# Side-chain replacements in a nanobody directed at the histidine kinase FilI

The target was the methanogenesis regulatory histidine kinase FilI of *Methanothrix harundinacea*, represented by a sequence that may cover a single domain: RDRLLSASAAASYSLLVNYDIDQIIIDVLQLLGEAVEADRAYIFENQTVDGEVLMSQRYEWTKGEVEPQINNPVLQSLPYHPDSSTFYEIISRGRPYVGLVKDLPESERAYLAPQGIVSILIVPIFVEDRLWGFIGFDDCHRERFWSNGEISVLQVAAGSIGGAFIR

The starting binder was a nanobody (VHH) of 121 residues: DVQLVESGGGLVQPGGSLRLSCAASGFTFSRYAVGWFRQAPGKEREFIGAISYSGGSTYYAVSEKGRFTISRDNSKNTLYLQMNSLRPEDTAVYYCAASRYWTDYYEYDYWGQGTLVTVSS

The predicted pose of the binder on its target:
Amino acid sequence: RDRLLSASAAASYSLLVNYDIDQIIIDVLQLLGEAVEADRAYIFENQTVDGEVLMSQRYEWTKGEVEPQINNPVLQSLPYHPDSSTFYEIISRGRPYVGLVKDLPESERAYLAPQGIVSILIVPIFVEDRLWGFIGFDDCHRERFWSNGEISVLQVAAGSIGGAFIR
Amino acid sequence: DVQLVESGGGLVQPGGSLRLSCAASGFTFSRYAVGWFRQAPGKEREFIGAISYSGGSTYYAVSEKGRFTISRDNSKNTLYLQMNSLRPEDTAVYYCAASRYWTDYYEYDYWGQGTLVTVSS
């Protein structure tokens, strides 16, 4: 817990003092991903096209030999499927989304399972009270329990990331 | 009708052991993570630990490590809590609960009525 708190504080400071947003975001993902011992950490950005909200992966950090997904075309302009899944409803209200991939709806399993993801945590990122996107963390090896303490700290970090995107 | 019914509570001496059971009905037990909570008189409800859908993973609150064991039997729709080396501080009403999510961040979806455990000499 203390390691994650320290990582979140370091990430927030880095976001405040640096202006190269793309490189800083990658460094922040590494810092947070290592602190929670995740296999991947990433950021998706939302875009609205003809009234439909779509998500696209913009940044990624991977641990060691874990297969990167940054160039996976399935993860670009991906719909949320709000009529068949509660994912958008949950994160648009500011709540984290936690799941074991095997138990998620088919609309999400279809793109998560091929990435080798076993357990996933999603924390929304808001910019000016709009759901800008989210930060995510994958465990590719275990049915990882995501504790309230970890999630709460990562929610603060997501707020700092959202603040950096305003600038 | 969804039901979670705890049993096995009672009076036990310090240092003793007790096994609690939680019988589930009215929902697909194997699709839920299940866990144990307790509430001592005058205190807030406390998370003890949980076990994943298949029983393949367990998580215990730091304060309870080493003395309590959570297990489940999906063929019997039953959750168990084995408590060893009981102390007077363990006196509480013990609740089982079920959640669709493998976390302690969300409130659990279904709750039992509780069973009283009293540890006293």
């Amino acid at each position: 817990r203390d390691r994650l708190l320290s990582a979140s504080a370091a990430a927030s400071y880095s976001l405040l003092v640096n202006y190269d947003i793309d490189q800083i975001i990658i460094d922040v993902l590494q810092l947070l991903g290592e602190a929670v011992e995740a296999d991947r950490a990433y950021i998706f950005e939302n875009q609205t096209v003809d009234g439909e909200v779509l998500m696209s992966q913009r940044y990624e950090w991977t641990k060691g030999e874990v297969e990167p997904q940054i160039n996976n075309p399935v993860l670009q302009s991906l719909p949320y499927h709000p009529d068949s899944s509660t994912f958008y409803e949950i994160i648009s209200r500011g709540r984290p989304y936690v799941g074991l991939v095997k138990d998620l709806p088919e609309s999400e399993r279809a793109y998560l399972a091929p990435q080798g993801i076993v357990s996933i945590l999603i924390v929304p990122i808001f910019v000016e009270d709009r759901l800008w996107g989210f930060i995510g963390f994958d465990d590719c090896h275990r049915e990882r329990f995501w504790s309230n303490g970890e999630i709460s700290v990562l929610q603060v970090a997501a707020g700092s990331i959202g603040g950096a995107f305003i600038r | 009708d969804v039901q979670l019914v705890e049993s096995g509570g009672g009076l036990v001496q310090p240092g003793g052991s007790l096994r609690l059971s939680c019988a589930a009905s009215g929902f697909t037990f194997s699709r839920y993570a299940v866990g144990w909570f307790r509430q001592a008189p005058g205190k807030e409800r406390e998370f003890i630990g949980a076990i994943s859908y298949s029983g393949g993973s367990t998580y215990y609150a730091v304060s309870e490590k080493g003395r309590f064991t959570i297990s489940r039997d999906n063929s019997k729709n039953t959750l168990y809590l084995q408590m060893n080396s009981l102390r007077p501080e363990d006196t509480a009403v013990y609740y089982c609960a079920a959640s669709r999510y493998w976390t302690d961040y969300y409130e659990y979806d279904y709750w039992g009525q509780g069973t009283l455990v009293t540890v006293s000499s």

Residues were numbered sequentially along each chain, without an antibody numbering scheme. All structures and outcomes were computed predictions, untested by experiment.

The site on FilI comprised a strand (Tyr97 to Leu100) with its flanking residues, a loop (Glu143 to Ser147), and the helical residues Asn148, Ile151 and Gln155. In the starting model, the binder's Phe47, Tyr59, Trp102 and Asp104 gathered around target Phe145. CDR3 residues 102 to 106 supplied most of the hydrogen bonds, largely to the target's backbone. In CDR2, Ser52 bonded to target Glu143 and Tyr53 rested against target Leu100.

## 1. Ser57→Tyr and Glu107→Asp

The first variant combined Ser57→Tyr in CDR2 with Glu107→Asp in CDR3 and came out behind the starting design in the prediction. Ser57 had grazed target Glu143, while Glu107 had no persistent partner. The variant could not be placed reliably on FilI, so its contacts were unknown. Crowding by the larger tyrosine was possible, but the replacements were not tested separately, and neither was kept.

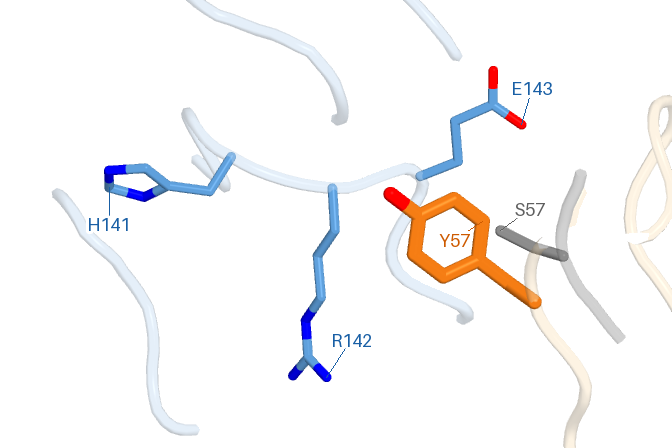
Ser57→Tyr beside target His141, Arg142 and Glu143, with the old side chain in gray, the new one in orange and the target's residues in blue. Only one of the repeated predictions is pictured each time, with dashes for its possible hydrogen bonds; the text goes by what most predictions agree on, which may be fewer bonds.

## 2. Ala33→His

Ala33→His, in CDR1, was expected to enhance affinity greatly. Alanine had made no lasting contact, whereas histidine reached target Asp103 and formed a hydrogen bond. An imidazole can donate such a bond to a carboxylate, which probably explained part of the gain.

Other contacts shifted too. Binder Tyr53 moved from target Leu100 to Lys102, Ser57 took over from Ser52 in bonding to target Glu143, and Asp104 settled against target Ser147. This variant became the working design.

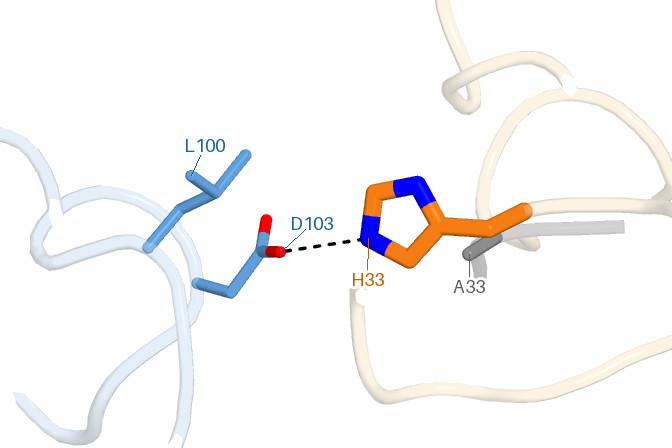
Ala33→His with target Leu100 and Asp103.

## 3. Val62→Asp

The framework replacement Val62→Asp left predicted affinity essentially unchanged. Both side chains only brushed target Arg1, so the added negative charge produced no salt bridge. Binder Tyr59 gained contact with target Ser147 without evident benefit, and the working design kept valine.

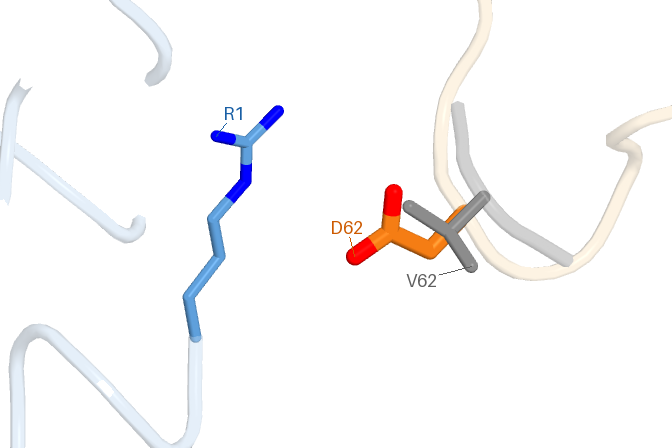
Val62→Asp with target Arg1.

## 4. Tyr53→Thr and Arg100→Lys

With Tyr53→Thr in CDR2 and Arg100→Lys in CDR3, the binder came out slightly ahead in the prediction. Tyr53 had lain against target Lys102, which the smaller threonine scarcely reached. Lysine, like arginine before it, held a positive charge at the fringe of target Asp103. These contacts did not account for the small gain. Both replacements entered the working design.

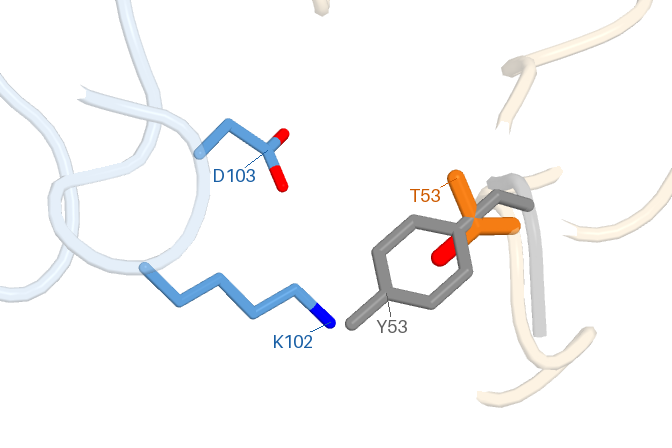
Tyr53→Thr with target Lys102 and Asp103.

## 5. Ser57→Thr, Thr103→Ile and Asp104→Leu

Combining Ser57→Thr in CDR2 with Thr103→Ile and Asp104→Leu in CDR3 was expected to reduce affinity sharply. All three original residues had formed hydrogen bonds to the target: Ser57 to Glu143, Thr103 to the backbone of Trp146, and Asp104 to the backbone of Asn148. Thr103 had also touched target Val98, and Asp104 had fitted against target Phe145, Ser147 and Asn148.

No dependable binding geometry emerged for the variant, which was discarded. Isoleucine and leucine side chains cannot form hydrogen bonds and plausibly suited this polar backbone poorly, although no single replacement could be blamed.

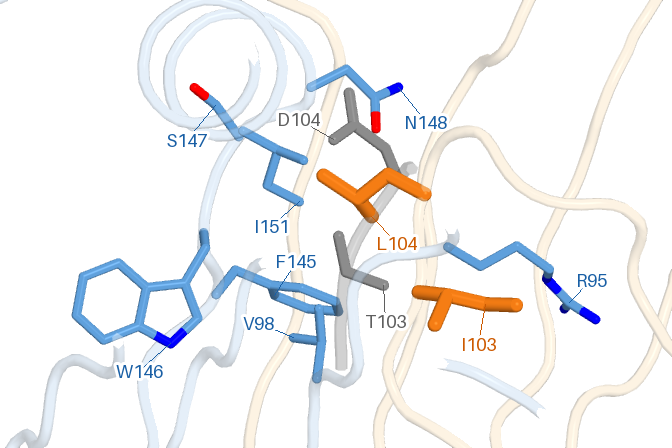
Asp104→Leu and Thr103→Ile with target Arg95, Val98, Phe145, Trp146, Ser147, Asn148 and Ile151.

## 6. Val34→Met and Gly35→Ser

The CDR1 pair Val34→Met and Gly35→Ser came out level with the working design in the prediction. Neither position engaged FilI consistently, before or after. Binder Ala50 came to rest on target Phe145, apparently to little effect, and the pair was not retained.

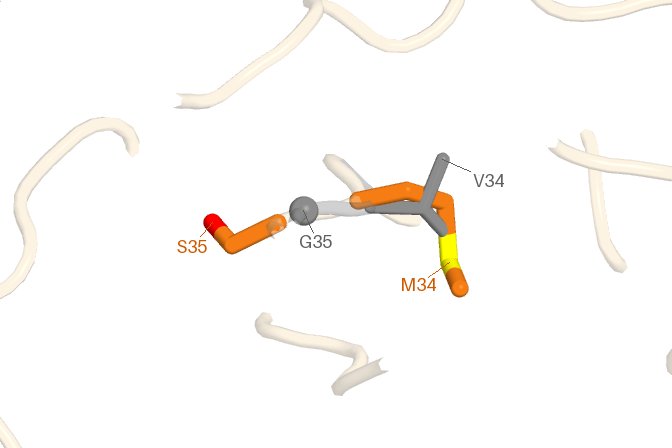
Val34→Met and Gly35→Ser, with no target residue near enough to be drawn.

## 7. Val34→Met and Ala50→Ser

When Val34→Met was paired with Ala50→Ser in CDR2, the variant fell far behind in the prediction. Met34 stayed clear of the target, and Ser50, like alanine, only skimmed target Phe145. Elsewhere, hydrogen bonds disappeared between His33 and target Asp103, between Trp102 and the target backbone at Glu143, and between Tyr106 and the target backbone at Val98. New packing by His33 and Trp102 evidently did not compensate.

Since Met34 had been tolerated in variant 6, suspicion fell on Ser50, whose hydroxyl may have been unfavorable beside the aromatic cluster. The working design was unchanged.

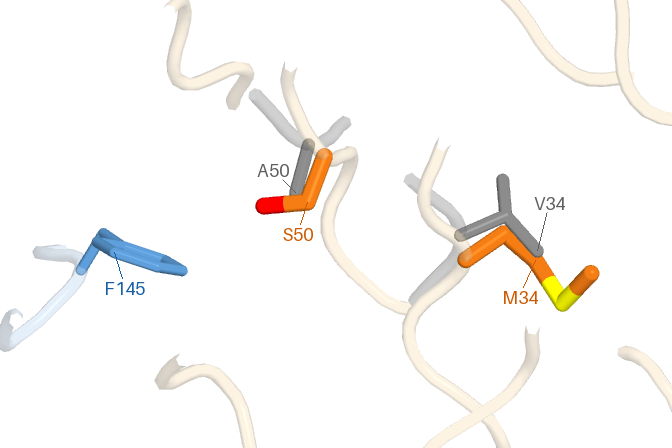
Ala50→Ser and Val34→Met with target Phe145.

## 8. Val34→Met, Val62→Asp and Ser99→Val

Val34→Met and Val62→Asp, joined by Ser99→Val in CDR3, were expected to reduce affinity substantially. None of these positions held a stable target contact in either model, but binder Tyr106 lost its hydrogen bond to the backbone of target Val98. The first two replacements had appeared in neutral variants, suggesting that nonpolar Val99 disturbed CDR3 indirectly. That effect was not isolated, and the variant was set aside.

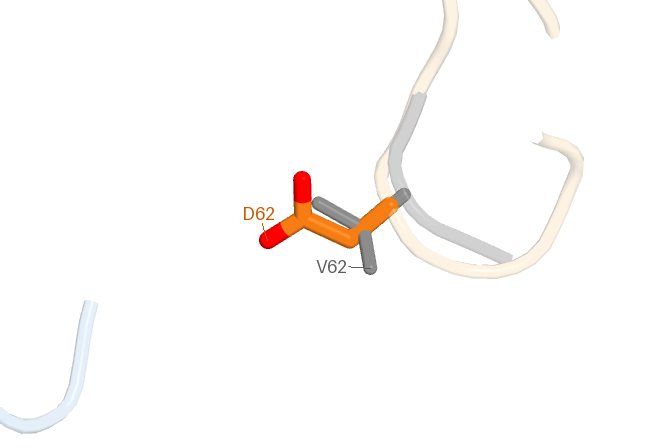
Val62→Asp, with no target residue close enough to appear.

## 9. Val34→Met, Thr53→Asp, Val62→Asp and Ser99→Thr

A variant carrying Val34→Met, Thr53→Asp, Val62→Asp and Ser99→Thr came out slightly ahead in the prediction. Where Thr53 had hardly reached target Lys102, aspartate formed a salt bridge. It also lay near the like charge of target Asp103, which may have limited the benefit.

Met34 and Thr99 had no regular target partner, Asp62 grazed target Arg1, and Ala50 gained packing against target Phe145. The salt bridge was a plausible but unproven source of the improvement. All four replacements passed into the working design.

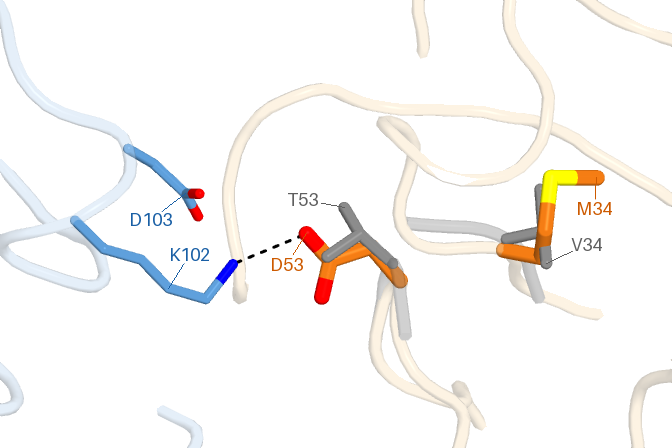
Thr53→Asp and Val34→Met with target Lys102 and Asp103.

## 10. Tyr101→Phe and Trp102→Tyr

Tyr101→Phe and Trp102→Tyr, both in CDR3, made no appreciable difference to expected affinity. Position 101 remained peripheral. Tyr102 preserved the packing on target Leu100 and Phe145 and extended it to Glu143 and Arg144, but lacked tryptophan's hydrogen bond to the Glu143 backbone.

Binder Ser57 switched to that backbone, and Tyr105 lost its bond to target Gln155. Gains and losses seemed to balance, suggesting that another large aromatic residue could serve at position 102. Neither replacement was adopted.

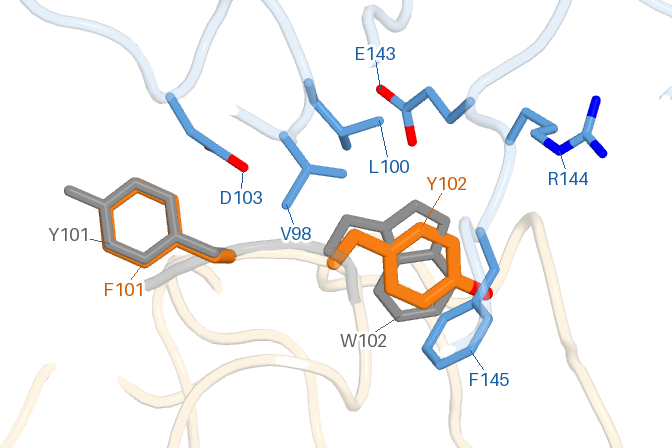
Trp102→Tyr and Tyr101→Phe with target Val98, Leu100, Asp103, Glu143, Arg144 and Phe145.

## 11. Thr99→Ser and Lys100→Pro

After Thr99→Ser and Lys100→Pro in CDR3, predicted affinity was about the same. Position 99 still lacked a steady contact, and proline, like lysine, only bordered target Asp103. A positive charge at binder position 100 therefore appeared dispensable. The working design kept Thr99 and Lys100.

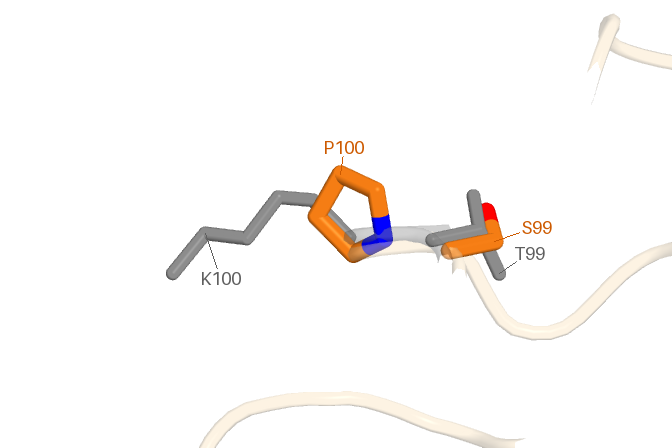
Lys100→Pro and Thr99→Ser, with no target residue within drawing distance.

## 12. Ser54→Arg and Thr99→Ser

Ser54→Arg in CDR2, together with Thr99→Ser, came out neither ahead nor behind in the prediction. Neither position had a lasting target contact in either form, so the arginine found no partner despite the acidic residues of the site. The variant was not carried forward.

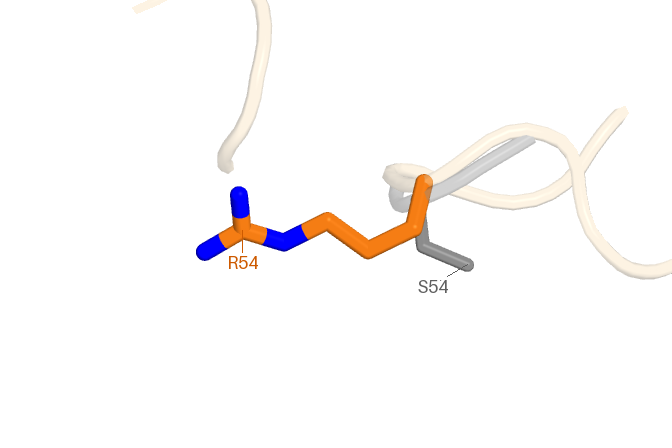
Ser54→Arg, with no target residue near enough to be shown.

## 13. Trp102→Phe, Asp104→Tyr and Tyr105→Asn

The CDR3 replacements Trp102→Phe, Asp104→Tyr and Tyr105→Asn were expected to reduce affinity severely. Trp102 and Asp104 had both contacted target Phe145 and bonded to the nearby backbone. Tyr105 had covered target Pro96, Asn148 and Ile151 while bonding to Gln155.

The variant's position on FilI was too uncertain for contacts to be assigned. Loss of the indole donor, added bulk at position 104 and removal of the ring at position 105 could each have contributed. None was kept.

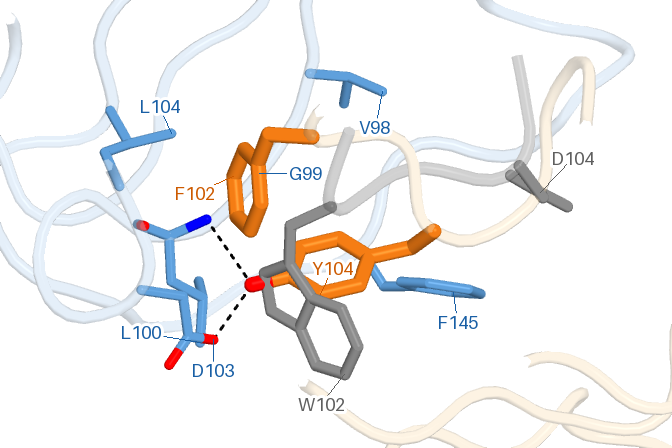
Trp102→Phe and Asp104→Tyr, with the old binder superimposed on the new pose, beside target Val98, Gly99, Leu100, Asp103, Leu104 and Phe145.

## 14. Arg31→Ser and Thr99→Ser

Arg31→Ser in CDR1, combined with Thr99→Ser, left the prediction much as it was. Neither the old nor the new residues engaged the target steadily. Binder Trp102 gained contact with target Glu143, while Asp53 came close to that residue's like charge. The working design was retained.

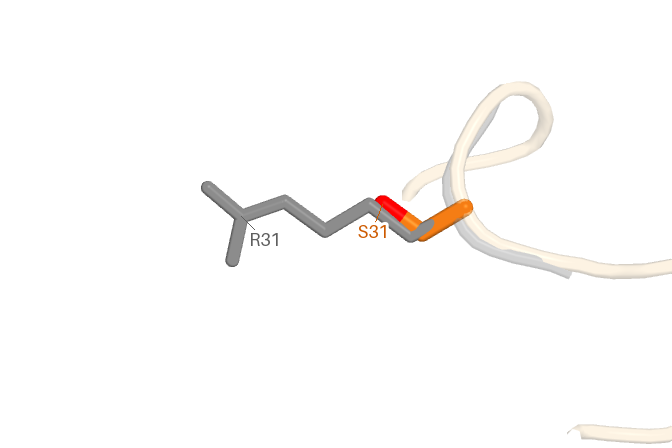
Arg31→Ser, with no target residue close enough to be included.

## The final design and the preferences of the site

Variant 9 was the best design overall, finishing far ahead of the start in the prediction with a confidently modelled interface. It carried Ala33→His, Val34→Met, Tyr53→Asp, Val62→Asp, Ser99→Thr and Arg100→Lys.

Its sequence was: DVQLVESGGGLVQPGGSLRLSCAASGFTFSRYHMGWFRQAPGKEREFIGAISDSGGSTYYADSEKGRFTISRDNSKNTLYLQMNSLRPEDTAVYYCAATKYWTDYYEYDYWGQGTLVTVSS

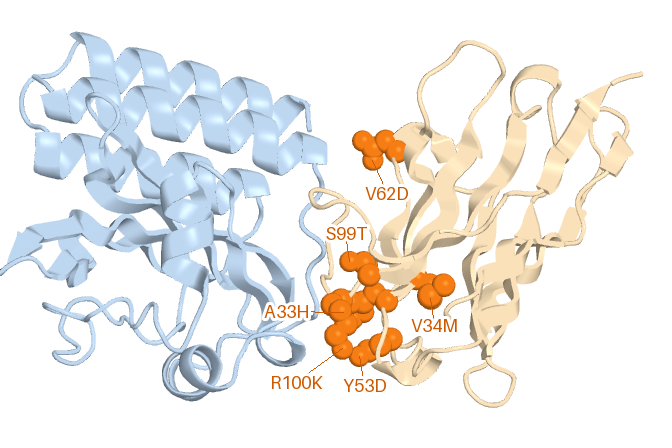
The final complex, with the target in pale blue, the binder in pale orange and the side chains that differ from the start as orange spheres.

The predictions favored a CDR3 that combined aromatic packing with hydrogen bonds to the target's backbone. This meant a large aromatic residue at position 102, small polar residues at 103 and 104, and tyrosines at 105 and 106, the latter lying against target Arg95 and Val98. Binder Phe47, Ala50 and Tyr59 completed the surface around target Phe145, and Ser57 bonded to target Glu143. Histidine at position 33, facing target Asp103, gave the only gain attributable to a single replacement. Aspartate at position 53, facing target Lys102, had weaker support.

The predictions disfavored variants that made binder positions 103 and 104 hydrophobic or reshaped 102, 104 and 105 together. Those containing Tyr57, Ser50 or Val99 also fell behind, although each of these was seen only alongside other replacements. Changes of charge at binder positions 31, 54, 62 and 100, where no firm partner was reached, offered little predicted benefit.